# Mutating a minibinder against an ArsR family regulator

The target is an ArsR family transcriptional regulator from Pseudonocardiaceae.

Target sequence: MTAPHATSQPPAVNHRVLAMLRAIDAGRAQLTCSAEPDLFVDGVPCCDQFTAHTLAHQGLIRPGRPGPPDQRVPAVLTAAGRALMTGAQAAA

Starting binder: MKLYDREGNEIDIDDLIEEIIENHKTGKGIMPPPSVAIKDDKLIIVIDRYDEDDPNSPVEFETYVSPPLTKKEKKEVKKLLKKLEKEGIIRFHQ

The two are predicted to dock like this:
């Protein structure tokens, strides 16, 4: 995404961010319900939790339902996360 | 031992490991290493194969899963995975 349409700059999207967003959109991903959610893809912890925590902190992804901090629940894209994913795919 | 991707295509574990090691040697391993776990007696390998020099490179995590492992197979696989993790070639999630 080379030019944002909103008043705020969206986060930069590298290939790993896009891969994470796609995995979440495809229903392949879970997050823990903690303040620093860990991401799991196909049941395996993602090896780049720094990126995953950044996406959660930026409000792009979140646990799909509430639960205890260490519980894994399906991950979901927020509206902002979906917009970032679709914008990055179009720019490719 | 055979592994299967999400579409059911099979690959020999030795061929996959050889590819992973080669990528590490040639500098393709500067990205986070593949994530590996044994869950419910199955070996699961999740790989980001993105290659910035290949315009057709996939932008998705690829996943390979074994059939259920015997106790002997699990012990042997864990030994290999620990060695590969010590060398920085994979991330083994125990």
């Amino acid at each position: 995404m080379t030019a944002p349409h909103a008043t705020s700059q969206p986060p930069a999207v590298n290939h790993r961010v896009l891969a994470m967003l796609r995995a979440i959109d495809a229903g392949r991903a879970q997050l823990t319900c903690s303040a620093e959610p860990d991401l799991f893809v196909d049941g395996v912890p993602c090896c780049d939790q720094f990126t995953a925590h950044t996406l959660a902190h930026q409000g792009l992804i979140r646990p799909g339902r509430p639960g205890p901090p260490d519980q894994r629940v399906p991950a979901v894209l927020t509206a902002a996360g979906r917009a970032l994913m679709t914008g990055a795919q179009a720019a490719a | 031992m055979k592994l299967y991707d999400r579409e059911g295509n099979e690959i020999d574990i030795d061929d996959l490991i050889e590819e992973i090691i080669e990528n590490h040697k040639t500098g393709k391993g500067i990205m986070p290493p593949p994530s590996v776990a044994i869950k419910d007696d199955k070996l699961i390998i999740v790989i980001d194969r993105y290659d910035e020099d290949d315009p057709n490179s996939p932008v998705e995590f690829e996943t390979y899963v074994s059939p259920p492992l015997t106790k002997k197979e699990k012990k042997e696989v864990k030994k290999l995975l620990k060695k590969l993790e010590k060398e920085g070639i994979i991330r083994f999630h125990q």

All structures and binding outcomes here are computed predictions, not measurements.

## 1. S35A/A37I

Both sites lie in one binder strand: S35 hydrogen-bonds to the target backbone at P45 and C47, and A37 rests against target V44. Introducing S35A/A37I is predicted to impair binding, so the starting binder remains the parent sequence. I37 still meets target V44, but alanine has no hydroxyl for those hydrogen bonds. That is a plausible cost, though neither mutation is tested alone.

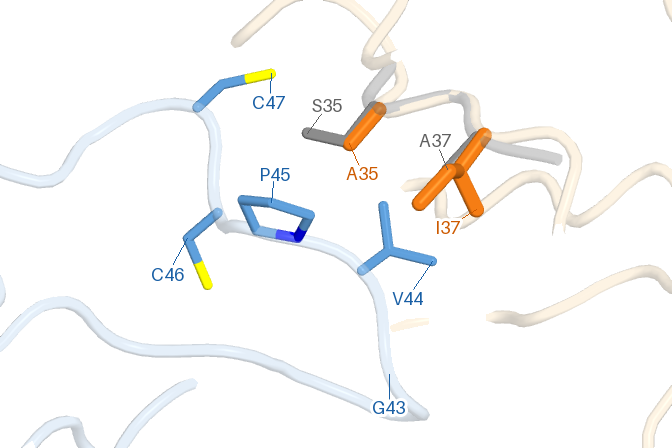
S35A/A37I beside target V44, P45 and C47, with old side chains gray, new ones orange and target residues blue. The close-ups each come from a single predicted structure, whose polar contacts are dashed; the text follows the consensus of the predictions, so the two can differ.

## 2. R6W

Binder loop residue R6 lies against target R28, despite their shared positive charge. Predicted binding by R6W trails the parent sequence by a wide margin. Tryptophan finds no lasting contact, suggesting that arginine's fit outweighs any repulsion.

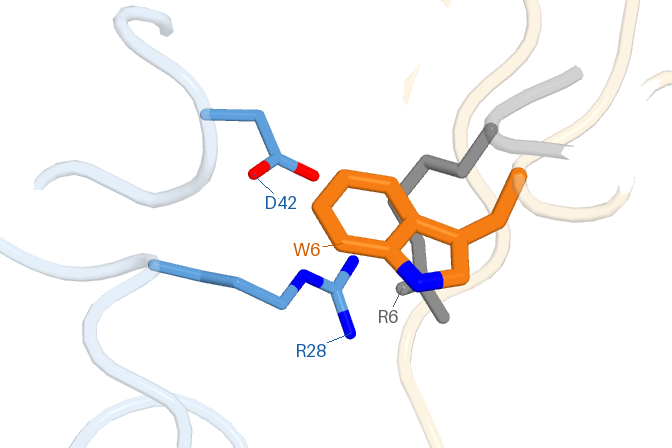
R6W with target R28 and D42.

## 3. F61H

Binder strand residue F61 sits against target A19, M20 and V41, and makes a backbone hydrogen bond with target R28. Carrying F61H, the binder is predicted to be greatly impaired. No reliable binding arrangement emerges, perhaps because the smaller, polar ring suits this hydrophobic patch poorly.

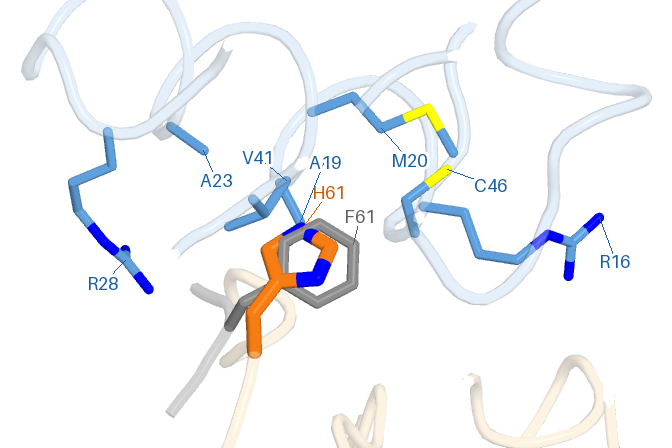
F61H with target A19, M20, R28 and V41.

## 4. V46G

V46, in a binder strand, touches target V44. Against the parent sequence, the computed outcome for V46G is strongly negative. Glycine hardly reaches that valine, and binder D48 and Y50 both lose target H15. Glycine probably leaves a gap and loosens the strand.

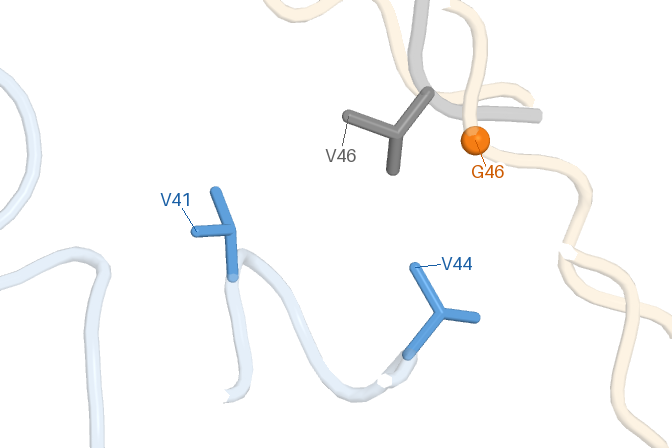
V46G with target V41 and V44.

## 5. P32Y/P33D

In a binder loop, P32 contacts target R16 and C47, while P33 only grazes C47. With P32Y/P33D, predicted binding goes up, and this variant becomes the parent sequence.

D33 forms a salt bridge with target R16 and lies against C47, whereas Y32 has no consistent partner. Binder V46 also gains target V41, and binder D48 settles against R16. The new charge pair is the likeliest explanation, although the two mutations arrive together.

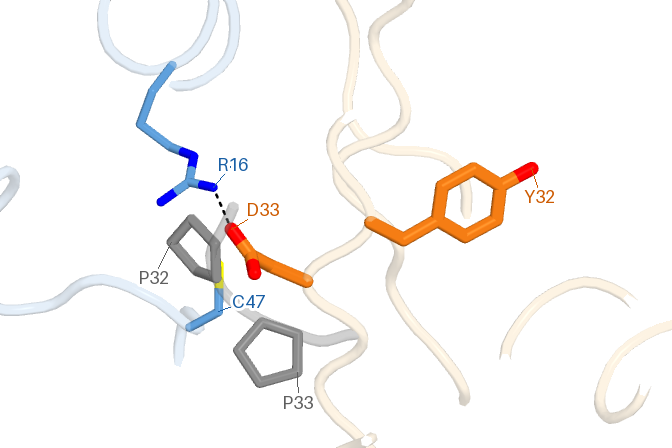
P32Y/P33D with target R16 and C47, the old binder overlaid on the new pose.

## 6. E60Y

Binder strand residue E60 brushes target A19, R22 and R28. Introducing E60Y impairs predicted binding. Tyrosine only skims A19, and binder R91 loses its hydrogen bond to the target C47 backbone. An acid may suit the nearby arginines even without close contact.

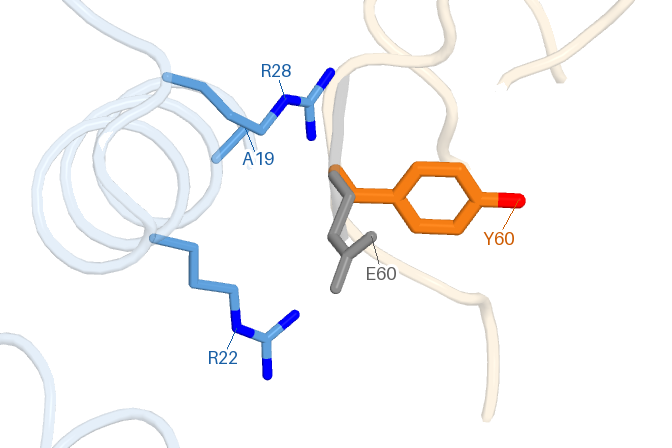
E60Y with target A19, R22 and R28.

## 7. F61I

In the current parent sequence, F61 reaches target C46 as well as A19, M20 and V41. Modelled binding by F61I falls far behind. Isoleucine keeps most of the patch but misses C46, and binder D48 loses contacts with target H15 and R16. Taken with F61H, this suggests the site needs both the size and the hydrophobicity of phenylalanine.

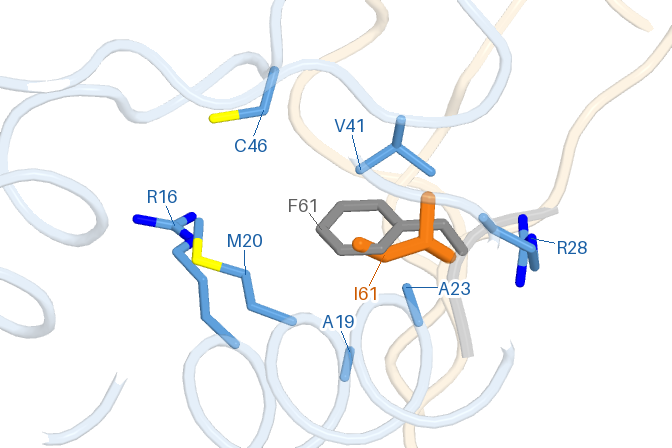
F61I with target A19, M20, V41 and C46.

## 8. D33V

Binder D33 pairs with target R16 and touches target C47. Carrying D33V, the binder is expected to bind less well than the parent sequence. Valine cannot form the salt bridge, and binder D48 loses its own bridge to R16. Binder Y32 moves against that arginine, but apparently cannot replace the charge pairing.

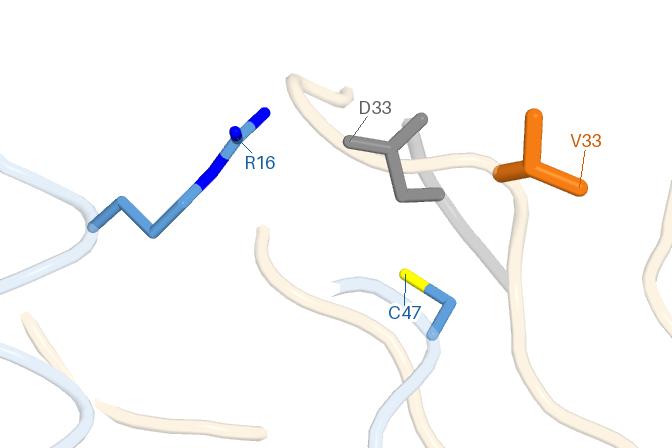
D33V with target R16 and C47.

## 9. R6T/V59I

Binder R6 adjoins target R28, and loop residue V59 lies against target H15, L18 and A19. The computed result for R6T/V59I is strongly negative. I59 keeps those contacts and adds a backbone hydrogen bond with target R22, while T6 has no stable contact. Position 6 is the likelier cause, but the pair cannot be separated.

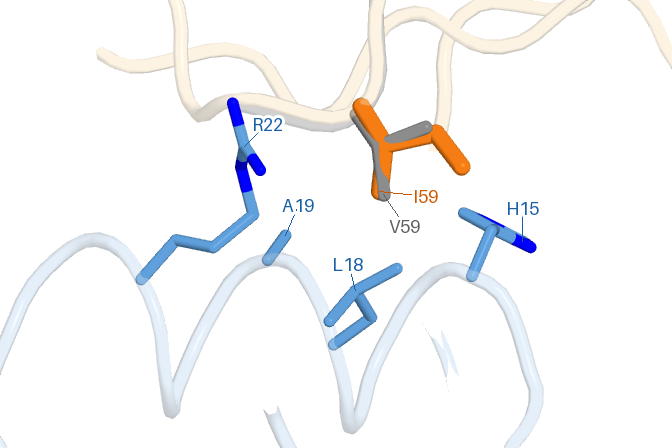
V59I with target H15, L18, A19 and R22.

## 10. M31S/D33R

Binder loop residue M31 touches target H15, and D33 bridges to target R16. With M31S/D33R, predicted binding goes down. S31 gains a backbone hydrogen bond with R16, but R33 only grazes target C47. Reversing the charge near R16 plausibly hurts, and losing methionine may contribute.

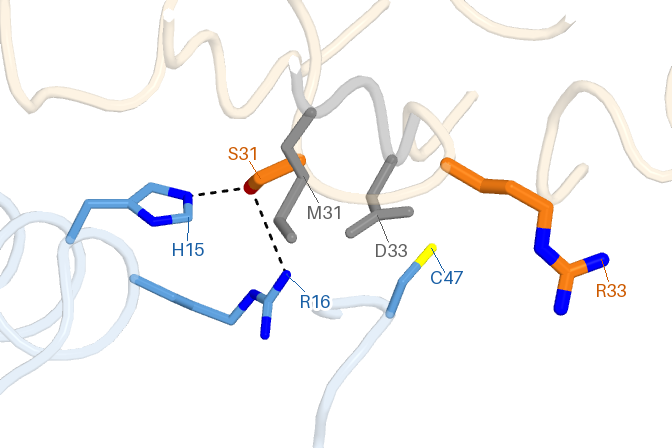
M31S/D33R with target H15, R16 and C47.

## 11. R6I

This variant replaces the binder arginine beside target R28 with a branched hydrophobic residue. R6I is predicted to weaken binding. Like tryptophan, isoleucine makes no persistent contact, so hydrophobicity seems no substitute for arginine here.

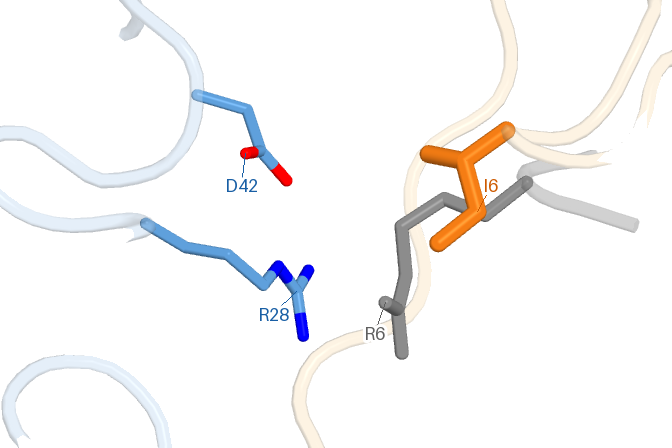
R6I with target R28 and D42.

## 12. D33S

Here binder D33, the salt-bridge partner of target R16, becomes a small, neutral polar residue. Predicted binding by D33S trails the parent sequence. Serine scarcely meets target C47, and binder D48 no longer lies against R16. With D33V, this points to the negative charge as what matters.

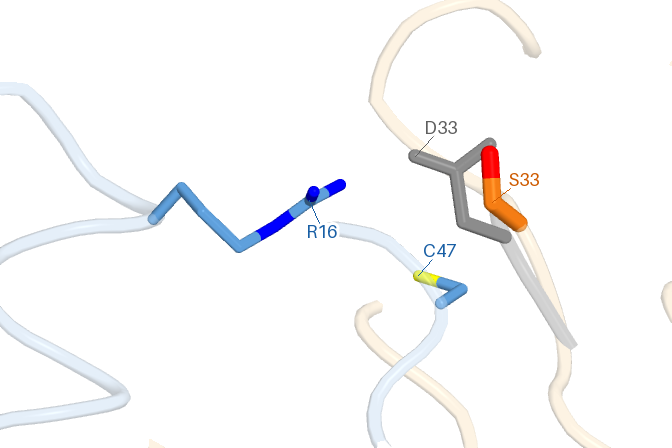
D33S with target R16 and C47.

## 13. I44F/Y50W

Binder strand residue I44 contacts target V44, and loop residue Y50 contacts target H15. Carrying I44F/Y50W, the binder is much impaired in predicted binding. Both larger side chains keep their partners, and binder R91 trades a hydrogen bond for packing at target C47. Crowding is possible, but the contacts do not explain so large a drop.

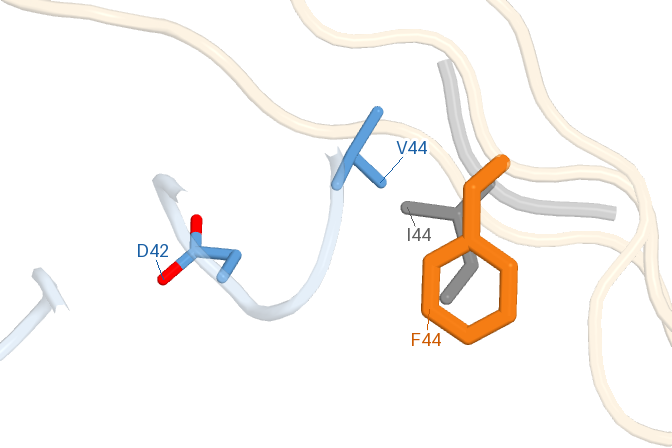
I44F with target D42 and V44.

## 14. M31K

Binder M31 rests against target H15. For M31K, the computed outcome is strongly negative. The complex cannot be modelled with confidence, so any reason is tentative: lysine would replace a nonpolar contact with a positive charge near target R16.

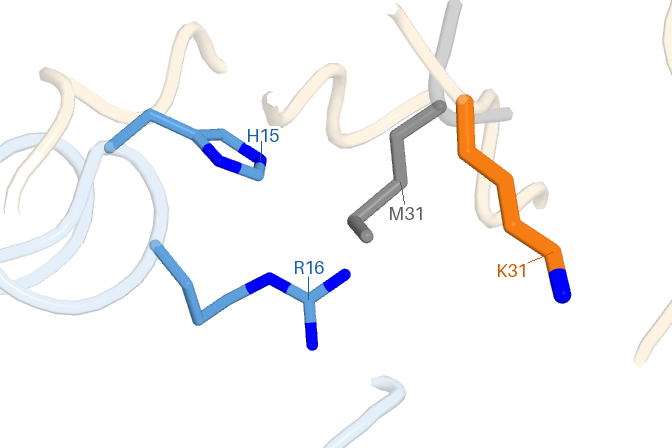
M31K with target H15 and R16, the variant overlaid on the earlier pose.

## 15. R6H/V46I

Binder R6 sits by target R28, while V46 touches target V41 and V44. With R6H/V46I, predicted binding drops sharply. There is no trustworthy pose to inspect. Since other replacements of R6 also lose ground, this says little about V46I itself.

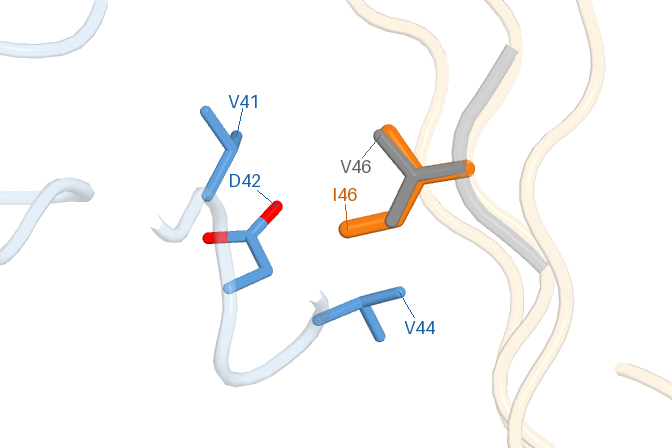
V46I with target V41, D42 and V44, the variant overlaid on the earlier pose.

## 16. R6K

This mutation keeps the binder's positive charge beside target R28 but changes the group carrying it. R6K is predicted to impair binding. Lysine forms a salt bridge with target D42 but gives up the R28 contact. Charge alone seems insufficient; arginine's flat guanidinium group, which can stack on another arginine, may be the difference.

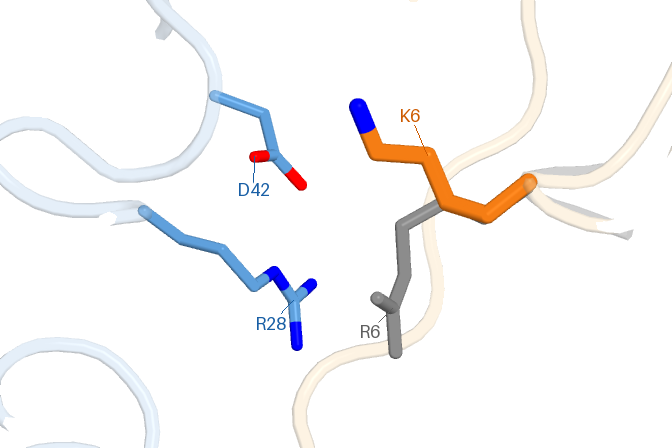
R6K with target R28 and D42.

## 17. K39Y

Binder strand residue K39 sits near target R72, another positive charge. Predicted binding by K39Y surpasses the parent sequence, and the mutation is carried forward.

Y39 lies against target P45, and the binder shifts position. Binder D33 leaves target C47 and engages R16 more fully, adding a backbone hydrogen bond, while binder R6 reaches target D42. Binder S35 gives up its hydrogen bonds to the target P45 and C47 backbone. Relieving the repulsion and placing an aromatic ring on proline probably both help.

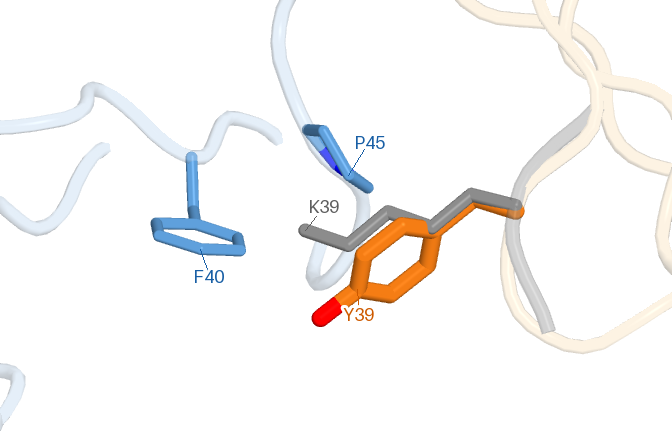
K39Y with target F40 and P45, the old binder overlaid on the new pose.

## 18. R6L/D48W

Binder R6 now touches target R28 and D42. Binder strand residue D48 contacts target H15, R16 and A19, with a salt bridge and a backbone hydrogen bond to R16. Carrying R6L/D48W, the binder is predicted to be far weaker than the parent sequence.

L6 keeps only R28. W48 still touches H15 and R16 but loses the polar bonds, and the pose moves again. Losing an acid at R16 is a plausible cause, though R6L may share the blame.

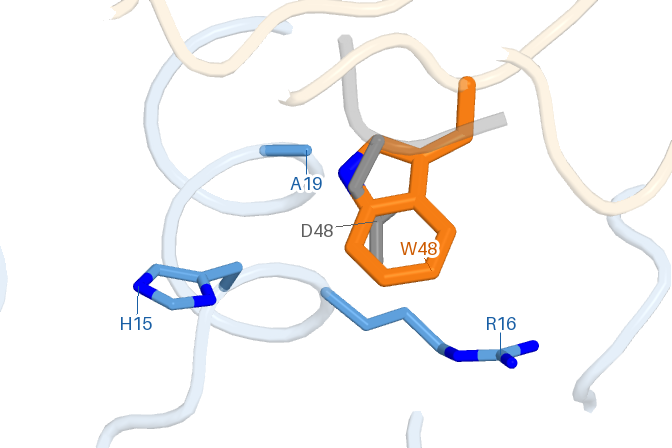
D48W with target H15, R16 and A19.

## What this target wants

The best design carries P32Y/P33D/K39Y. Its predicted binding is far better than the starting binder's, and its interface is modelled with confidence.

Final binder: MKLYDREGNEIDIDDLIEEIIENHKTGKGIMYDPSVAIYDDKLIIVIDRYDEDDPNSPVEFETYVSPPLTKKEKKEVKKLLKKLEKEGIIRFHQ

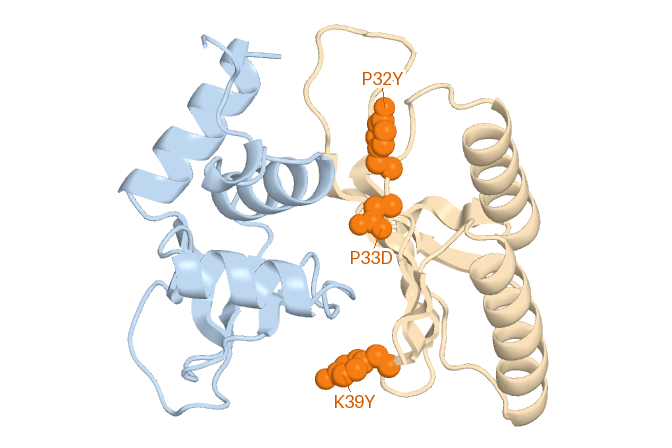
The final complex, with the target pale blue, the binder pale orange and side chains that differ from the start as orange spheres.

The predictions favor acids around target R16: aspartate at binder position 33 and, with less direct evidence, at 48. Glutamate at binder 60 pairs with target R22 in the final model.

They also favor well-fitted nonpolar contacts. Binder F61 covers the target patch around A19, M20 and V41, while binder I44, V46 and Y39 meet the target's V44–C47 loop. Arginine at binder position 6, beside target R28 and D42, outperforms every single substitution tried, including lysine.

The changes to avoid, by these predictions, are shrinking binder F61 or V46, neutralizing D33, putting lysine at 31 or 39, and enlarging I44 and Y50 together.